The surface in question on SdhE, an FAD assembly factor from Rhodospirillales, is a patch of helices and loops that mixes charged, polar and hydrophobic side chains. The binder is a 118-residue nanobody, numbered sequentially along its chain rather than by an antibody scheme. All structures and effects on binding described here come from computational prediction, not laboratory measurement.

Target sequence: MSMAADAELEKRRKQLRFRSWHRGTQEADLIIGTFADQNVGSMDATELDLFERVLEIPDPVLYDWIIGNSAPTENMHNKVLDALLSFKYTPNKR

Starting nanobody: QVQLVESGGGLVQAGGSLRLSCAASGSTISDYFMGWYRQAPGKQRDFLAVILTDGGTAYADSVKGRFTISRDNAKNTAYLQMNSLKVEDTAVYYCAAAEPGSKDWDYWGQGTQVTVSS

The two are predicted to dock like this:
């Protein structure tokens, strides 16, 4: 069970990273995709469930929260959403 | 194709309550996120509330504690219960639906007028 559970968890991580990078706007892709790249690998199954719920929110709603135009109510907060909303995206400079 | 029809709007005194309905046809709303927006004359369409397929909800700060979104999957209908209405809540109210993971709202209703008098 442990090896099958690990493989399924890694499949979910790959799926959520893909979804994070394919939002359909450059700004959303960069912020949400970069957050996923930095965070998904360390999420356990519960945290991945929370992140999947976050990614299901329509982008007009989620992006407004990310850029600070509005805020979710307390009943929508979870630790992964809070981490995303606190995430400071810095373009990778070389 | 999903069609959404709002109803329940009207004239109400400040402090009063209204319940808006959003009847859906063409598909089962249990597979959709449902949302409510409003638009006052000369203003942008403002987010009010969303209900997710698992029943999770979120609200704009301006209506938190006064408005409640809900759904009845058996009736294929979403609701917005609006309490403690203020004159500033006067607007056309729209419902919307989106599949989870959609980039934008997939479907919109035609809107229902709510007018709050002092």
């Amino acid at each position: 069970m442990s090896m099958a559970a690990d493989a399924e968890l890694e499949k979910r991580r790959k799926q959520l990273r893909f979804r994070s990078w394919h939002r359909g706007t450059q700004e959303a892709d960069l912020i949400i995709g970069t957050f996923a790249d930095q965070n998904v690998g360390s999420m356990d199954a519960t945290e991945l469930d929370l992140f999947e719920r976050v990614l299901e929110i329509p982008d007009p709603v989620l992006y407004d929260w990310i850029i600070g135009n509005s805020a979710p109510t307390e009943n929508m907060h979870n630790k992964v959403l809070d981490a995303l909303l606190s995430f400071k995206y810095t373009p990778n400079k070389r | 194709q999903v069609q959404l029809v709002e109803s329940g709007g009207g004239l109400v005194q400040a402090g009063g309550s209204l319940r808006l309905s959003c009847a859906a046809s063409g598909s089962t709303i249990s597979d959709y996120f449902m949302g409510w927006y409003r638009q006052a004359p000369g203003k942008q369409r403002d987010f009010l509330a969303v209900i997710l397929t698992d029943g999770g909800t979120a609200y704009a700060d301006s209506v938190k504690g006064r408005f409640t979104i809900s759904r009845d999957n058996a009736k294929n209908t979403a609701y917005l219960q609006m309490n403690s209405l203020k004159v500033e809540d006067t607007a056309v109210y729209y419902c919307a639906a989106a599949e989870p993971g959609s980039k934008d709202w997939d479907y919109w209703g035609q809107g229902t007028q709510v007018t709050v008098s002092s």

The starting nanobody has no reliably predicted position on the target. It serves as the working design until a better one takes its place.

## Design 1: CDR2 and CDR3

Following G56->Y in CDR2 and G101->N and W105->F in CDR3, none of which has known contacts, how does binding compare with the start? It is predicted to be worse. The nanobody still finds no dependable placement, so contacts cannot explain the drop, and the start is kept.

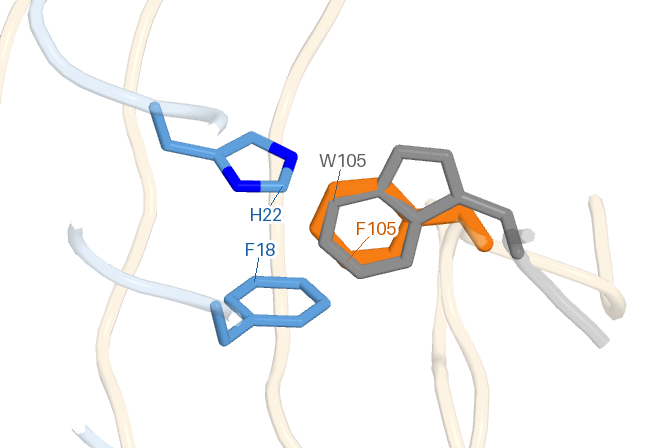
W105->F near the target's F18 and H22, with the old binder laid onto the new pose; in close-ups the old side chain is gray, the new one orange and the target blue. In every panel, a dashed line is a polar contact in that particular model; the text follows the consensus of the predictions, so the two can differ.

## Design 2: Bulkier loop residues

Is binding preserved with D54->Y in CDR2 and G101->L and S102->W in CDR3, again positions without established partners? No, predicted binding is reduced. The added bulk yields no trustworthy interface to interpret, and the start remains the working design.

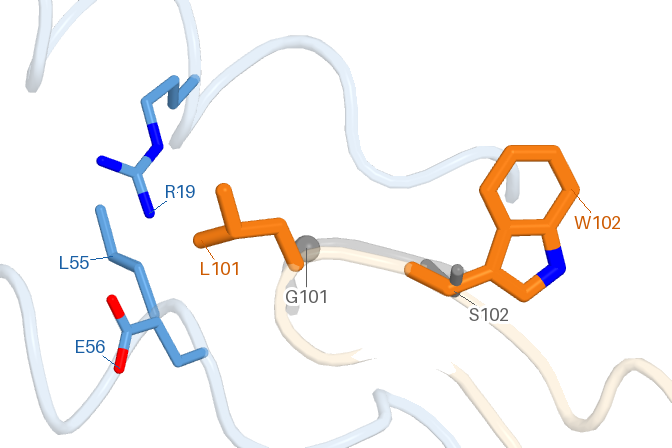
G101->L and S102->W with the target's R19, L55 and E56.

## Design 3: All three CDRs

If F33->P in CDR1, G56->I in CDR2 and K103->P in CDR3 were made, none with contacts to go on, would binding suffer? No, predicted binding improves greatly, and this becomes the working design.

A defined interface appears. The binder's P33 rests against the target's E56, and its I56 against the target's M76. Its P103 lies on the target's R23 and forms a backbone-to-backbone hydrogen bond with the target's D59. Prolines may stiffen the loops, and isoleucine suits a greasy methionine, but no single replacement can claim the gain.

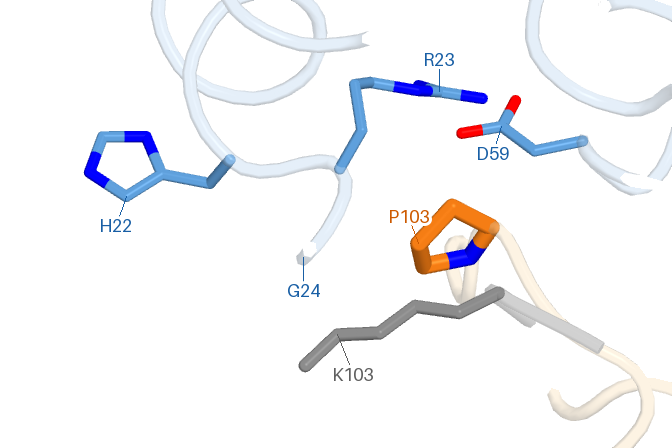
K103->P with the target's H22, R23, G24 and D59.

## Design 4: Hydrophobic positions in CDR2

The binder's V50 grazes the target's P58 and M76, its I56 contacts M76, and its A58 sits against the target's W65 and M76. Do V50->I, I56->P and A58->V hurt binding? Yes, predicted binding falls sharply, and design 3 stays.

The new I50 presses on the target's P58, and V58 keeps alanine's partners. However, P56 leaves the target's M76 for R53, and the binder's Y59 loses a backbone hydrogen bond to the target's T73. Proline or the extra bulk may distort CDR2.

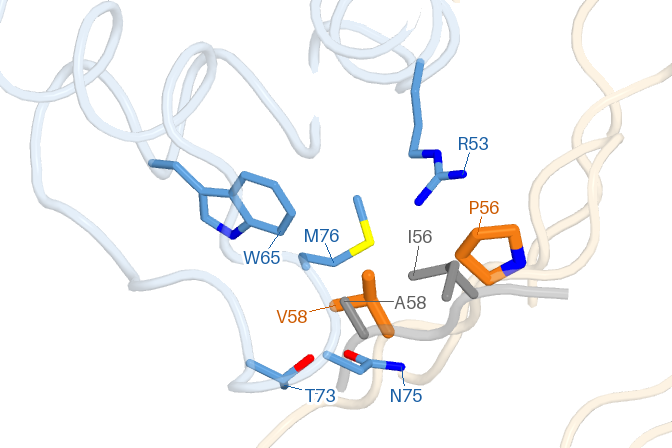
A58->V and I56->P with the target's R53, W65, T73, N75 and M76.

## Design 5: Positions 33, 53 and 56

The binder's P33 and T53 both touch the target's E56, with T53 also hydrogen-bonding to it, while the binder's I56 covers M76. Do P33->F, T53->S and I56->G undermine the working design? Yes, predicted binding is far worse, and the set is dropped.

The placement becomes uncertain again. Two replacements restore starting residues, which suggests that P103 is not enough alone, although the serine clouds that reading.

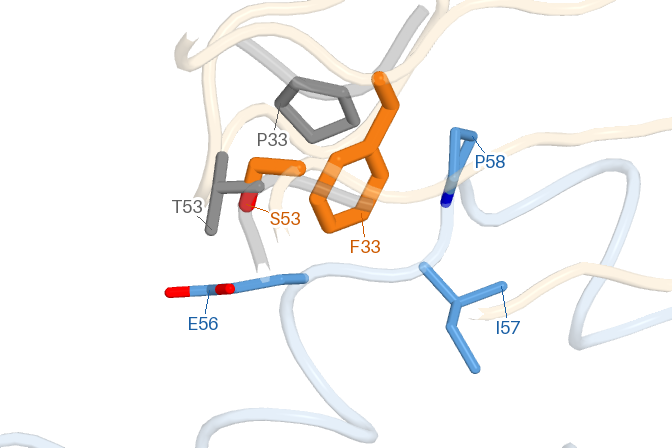
P33->F and T53->S with the target's E56, I57 and P58.

## Design 6: Serine at 58

The binder's A58 nestles against the target's W65 and M76. Following A58->S, how does binding compare with the working design? It is predicted to be better, and the serine is carried forward.

S58 keeps both contacts and adds hydrogen bonds to the target's T73, including its backbone. The binder's framework K64 also meets T73, while its Y59 loses its bond there. Serine probably succeeds by supplying a hydroxyl with very little added bulk.

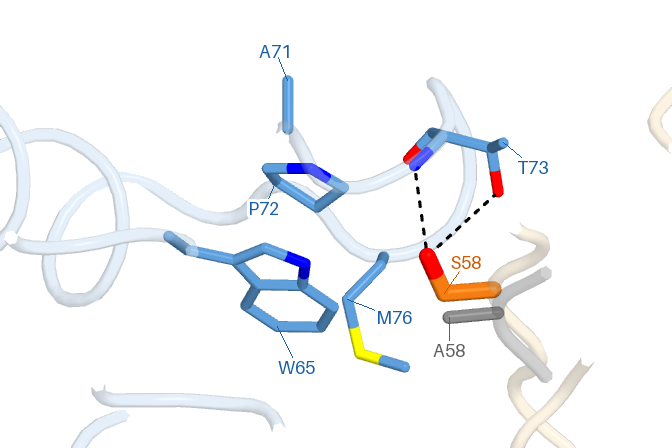
A58->S with the target's W65, A71, P72, T73 and M76.

## Design 7: Positions 52, 57 and 58

The binder's L52 fits among the target's R53, E56, I57 and M76. Its T57 hydrogen-bonds to the target's N75, and its S58 to T73. Is binding preserved with L52->V, T57->N and S58->D? No, it is predicted to be greatly reduced, so design 6 stays.

The new N57 makes backbone hydrogen bonds to the target's T73 and N75, and D58 bonds to W65 and T73. But the shorter V52 hardly reaches leucine's partners. The binder's P33 and T53 lose their hold on the target's E56, though its G101 gains a backbone bond there. The new bonds apparently cannot offset looser packing, or perhaps a partly buried charge.

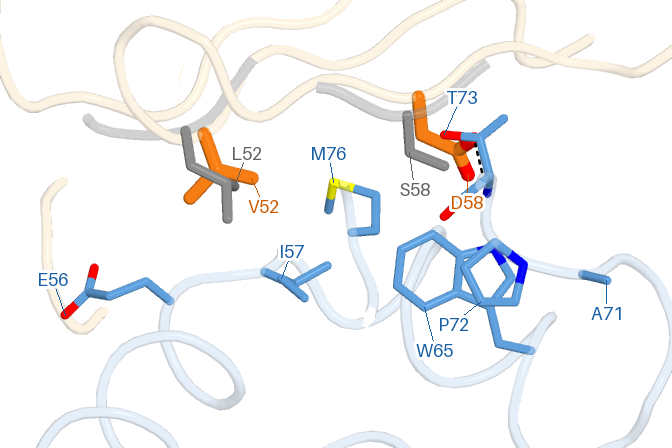
S58->D and L52->V with the target's E56, I57, W65, A71, P72, T73 and M76.

## Design 8: Asparagine at 52

If L52->N were made, replacing the leucine that touches the target's R53, E56, I57 and M76, would binding suffer? Yes, predicted binding suffers badly, and leucine stays.

No convincing binding arrangement remains. Asparagine is close to leucine in size, so the likely problem is a polar amide where the target's I57 and M76 favor hydrocarbon.

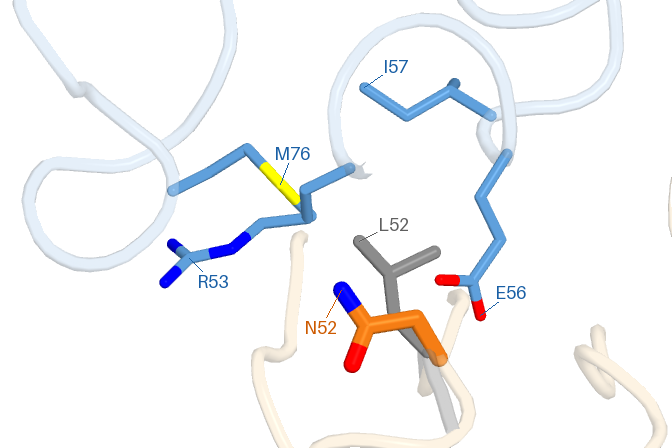
L52->N, laid onto the earlier design's pose, with the target's R53, E56, I57 and M76.

## Design 9: Positions 33, 52 and 54

The binder's P33 touches the target's E56, its L52 lies against the target's I57 and M76, and its D54 forms a salt bridge with the target's R53. Do P33->I, L52->I and D54->E hurt binding? Yes, the predicted loss is large, and none is kept.

The nanobody no longer docks reliably. Isoleucine branches closer to the backbone than leucine and lacks proline's ring, so shape at 52 or rigidity at 33 could be responsible.

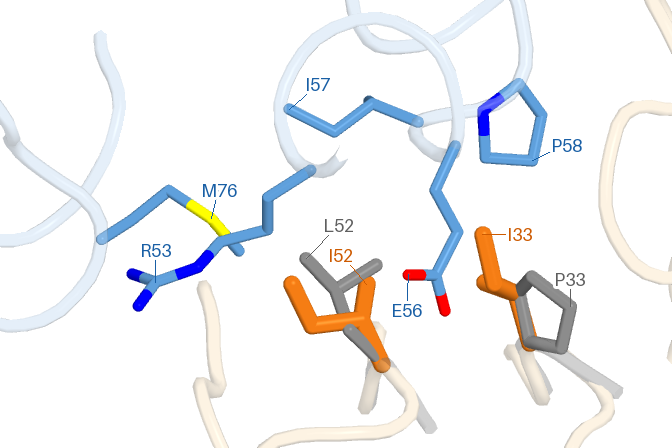
L52->I and P33->I, laid onto the earlier design's pose, with the target's R53, E56, I57, P58 and M76.

## Design 10: Larger residues in CDR2

The binder's L52 and S58 both contact the target's M76, while its T57 and S58 hydrogen-bond to the target's N75 and T73 respectively. Do L52->F, T57->I and S58->N undermine the working design? Yes, severely, according to the prediction, so design 6 stands.

The interface can no longer be placed with confidence. Crowding around the target's M76 is plausible, as is the loss of the hydroxyls.

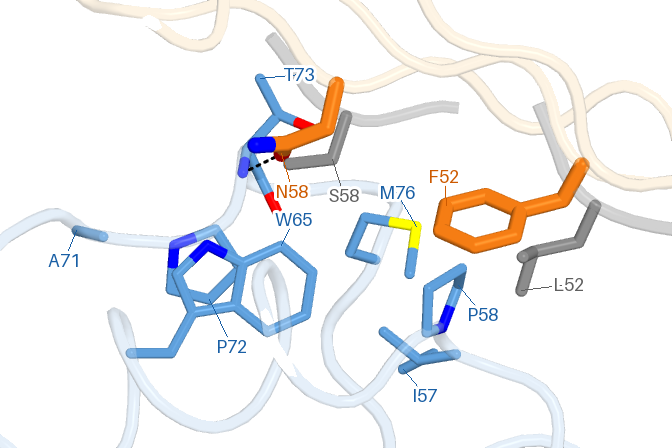
S58->N and L52->F with the target's I57, P58, W65, A71, P72, T73 and M76.

## Design 11: Positions 53, 58 and 103

The binder's T53, S58 and P103 hydrogen-bond to the target's E56, T73 and D59 respectively. Following T53->L, S58->F and P103->A, how does binding compare? It is predicted to be much worse, and the working design is unchanged.

No firm placement survives. Leucine and phenylalanine offer no side-chain hydrogen bonds, and alanine may loosen CDR3; any of these could contribute.

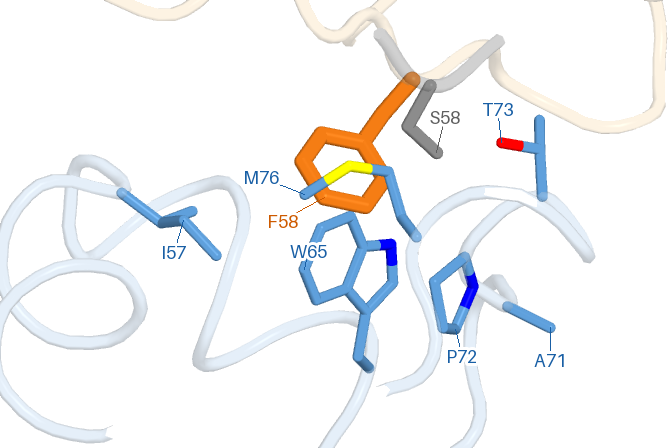
S58->F with the target's I57, W65, A71, P72, T73 and M76.

## Design 12: Positions 32, 53 and 104

The binder's Y32 in CDR1 has no consistent partner, its T53 touches and bonds to the target's E56, and its D104 in CDR3 skims the target's P58 and P60. Is binding preserved with Y32->M, T53->S and D104->H? It is preserved and improved in the prediction, and all three enter the working design.

M32 brushes the target's E56, and S53 keeps the hydrogen bonds to it. H104 bonds to the backbone of the target's R23. The binder's I56 now also reaches the target's R53, and its Y59 regains its bond to T73. The histidine's new bond and the removal of an acid near the target's D59 may help, but the credit is shared.

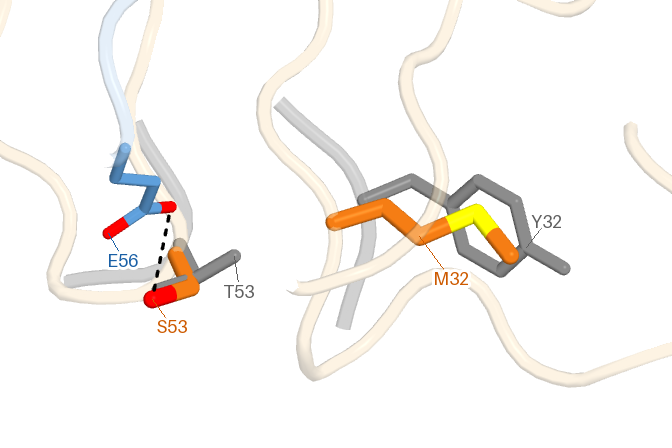
T53->S and Y32->M with the target's E56.

## Design 13: Glycine at 58

If S58->G were made, removing the side chain that contacts the target's W65 and M76 and bonds to T73, would binding suffer? Yes, predicted binding is worse, and serine stays.

G58 only skims the target's T73 and M76. Losing both the packing and the hydrogen bonds probably explains the decline.

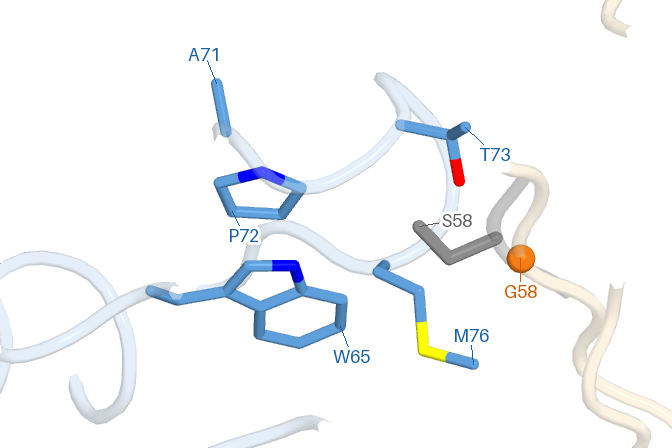
S58->G with the target's W65, A71, P72, T73 and M76.

## Design 14: Arginine at 58

Does S58->R, at the same site among the target's W65, T73 and M76, hurt binding? Yes, predicted binding drops steeply, and design 12 is kept.

The nanobody's position becomes unreliable. A long, charged side chain probably cannot fit where alanine and serine do.

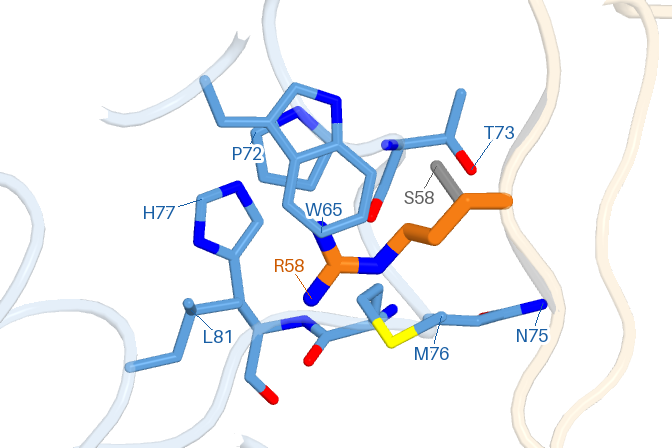
S58->R, laid onto the earlier design's pose, with the target's W65, P72, T73, N75, M76, H77 and L81.

## Design 15: Positions 52, 59 and 103

The binder's L52 contacts the target's R53, E56, I57 and M76. Its Y59 bonds through the backbone to the target's T73, and its P103 meets the target's R23 and D59. Do L52->Y, Y59->N and P103->E undermine the working design? Yes, the predicted setback is large, and all are discarded.

No dependable interface emerges. Tyrosine may be too large for leucine's place, and glutamate may be repelled by the target's D59.

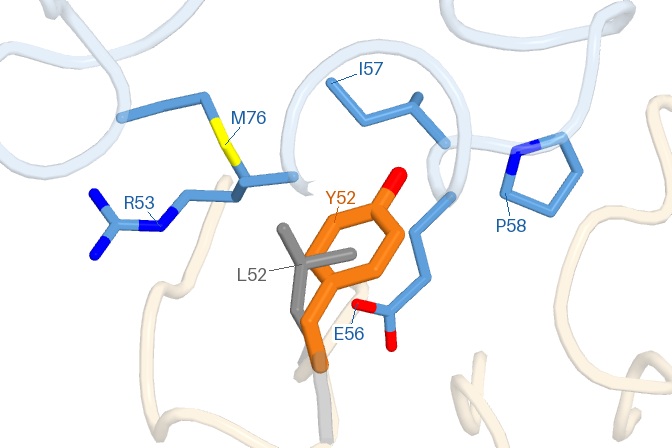
L52->Y, laid onto the earlier design's pose, with the target's R53, E56, I57, P58 and M76.

## Design 16: Glutamate at 54

The binder's D54 forms a salt bridge with the target's R53. Following D54->E, how does binding compare? It is predicted to be comparable, so the working design keeps aspartate.

E54 retains the bridge and also lies against the arginine, while the binder's T57 gains a hydrogen bond to the target's N75. Either acid seems to serve, which points to the isoleucines as the likelier trouble in design 9.

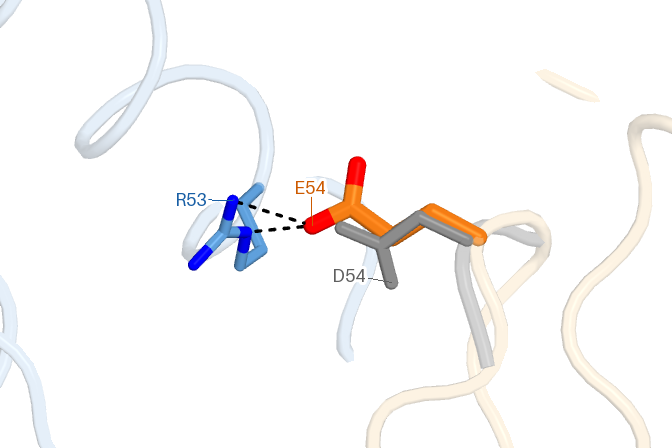
D54->E with the target's R53.

## The overall design

Design 12 is the best overall, with predicted binding far better than the start and a confidently modelled interface. It carries Y32->M, F33->P, T53->S, G56->I, A58->S, K103->P and D104->H.

Final nanobody: QVQLVESGGGLVQAGGSLRLSCAASGSTISDMPMGWYRQAPGKQRDFLAVILSDGITSYADSVKGRFTISRDNAKNTAYLQMNSLKVEDTAVYYCAAAEPGSPHWDYWGQGTQVTVSS

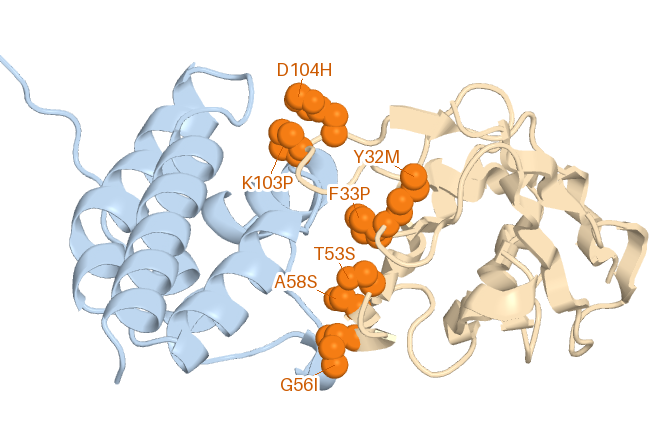
The final complex, with the target pale blue, the binder pale orange and side chains that differ from the start as orange spheres.

## What this target wants

The predictions favor a closely fitted CDR2. Binder position 52 suits leucine, against the target's I57 and M76, and the binder's I56 also covers M76. Position 58 suits serine, small enough to sit beside the target's W65 while bonding to T73. Position 53 suits a small hydroxyl facing the target's E56, and position 54 either acid opposite the target's R53.

Prolines at binder positions 33 and 103 and histidine at 104 are also favored, though none is tested alone. The unchanged binder residues F47 and W105 add hydrophobic contact, the first with the target's V61 and the second with its P58 and P60.

The predictions argue against giving up L52, since every design that does so fares far worse, though only asparagine is tried by itself. They also disfavor glycine or a large or charged residue at 58, and trading close packing for extra hydrogen bonds.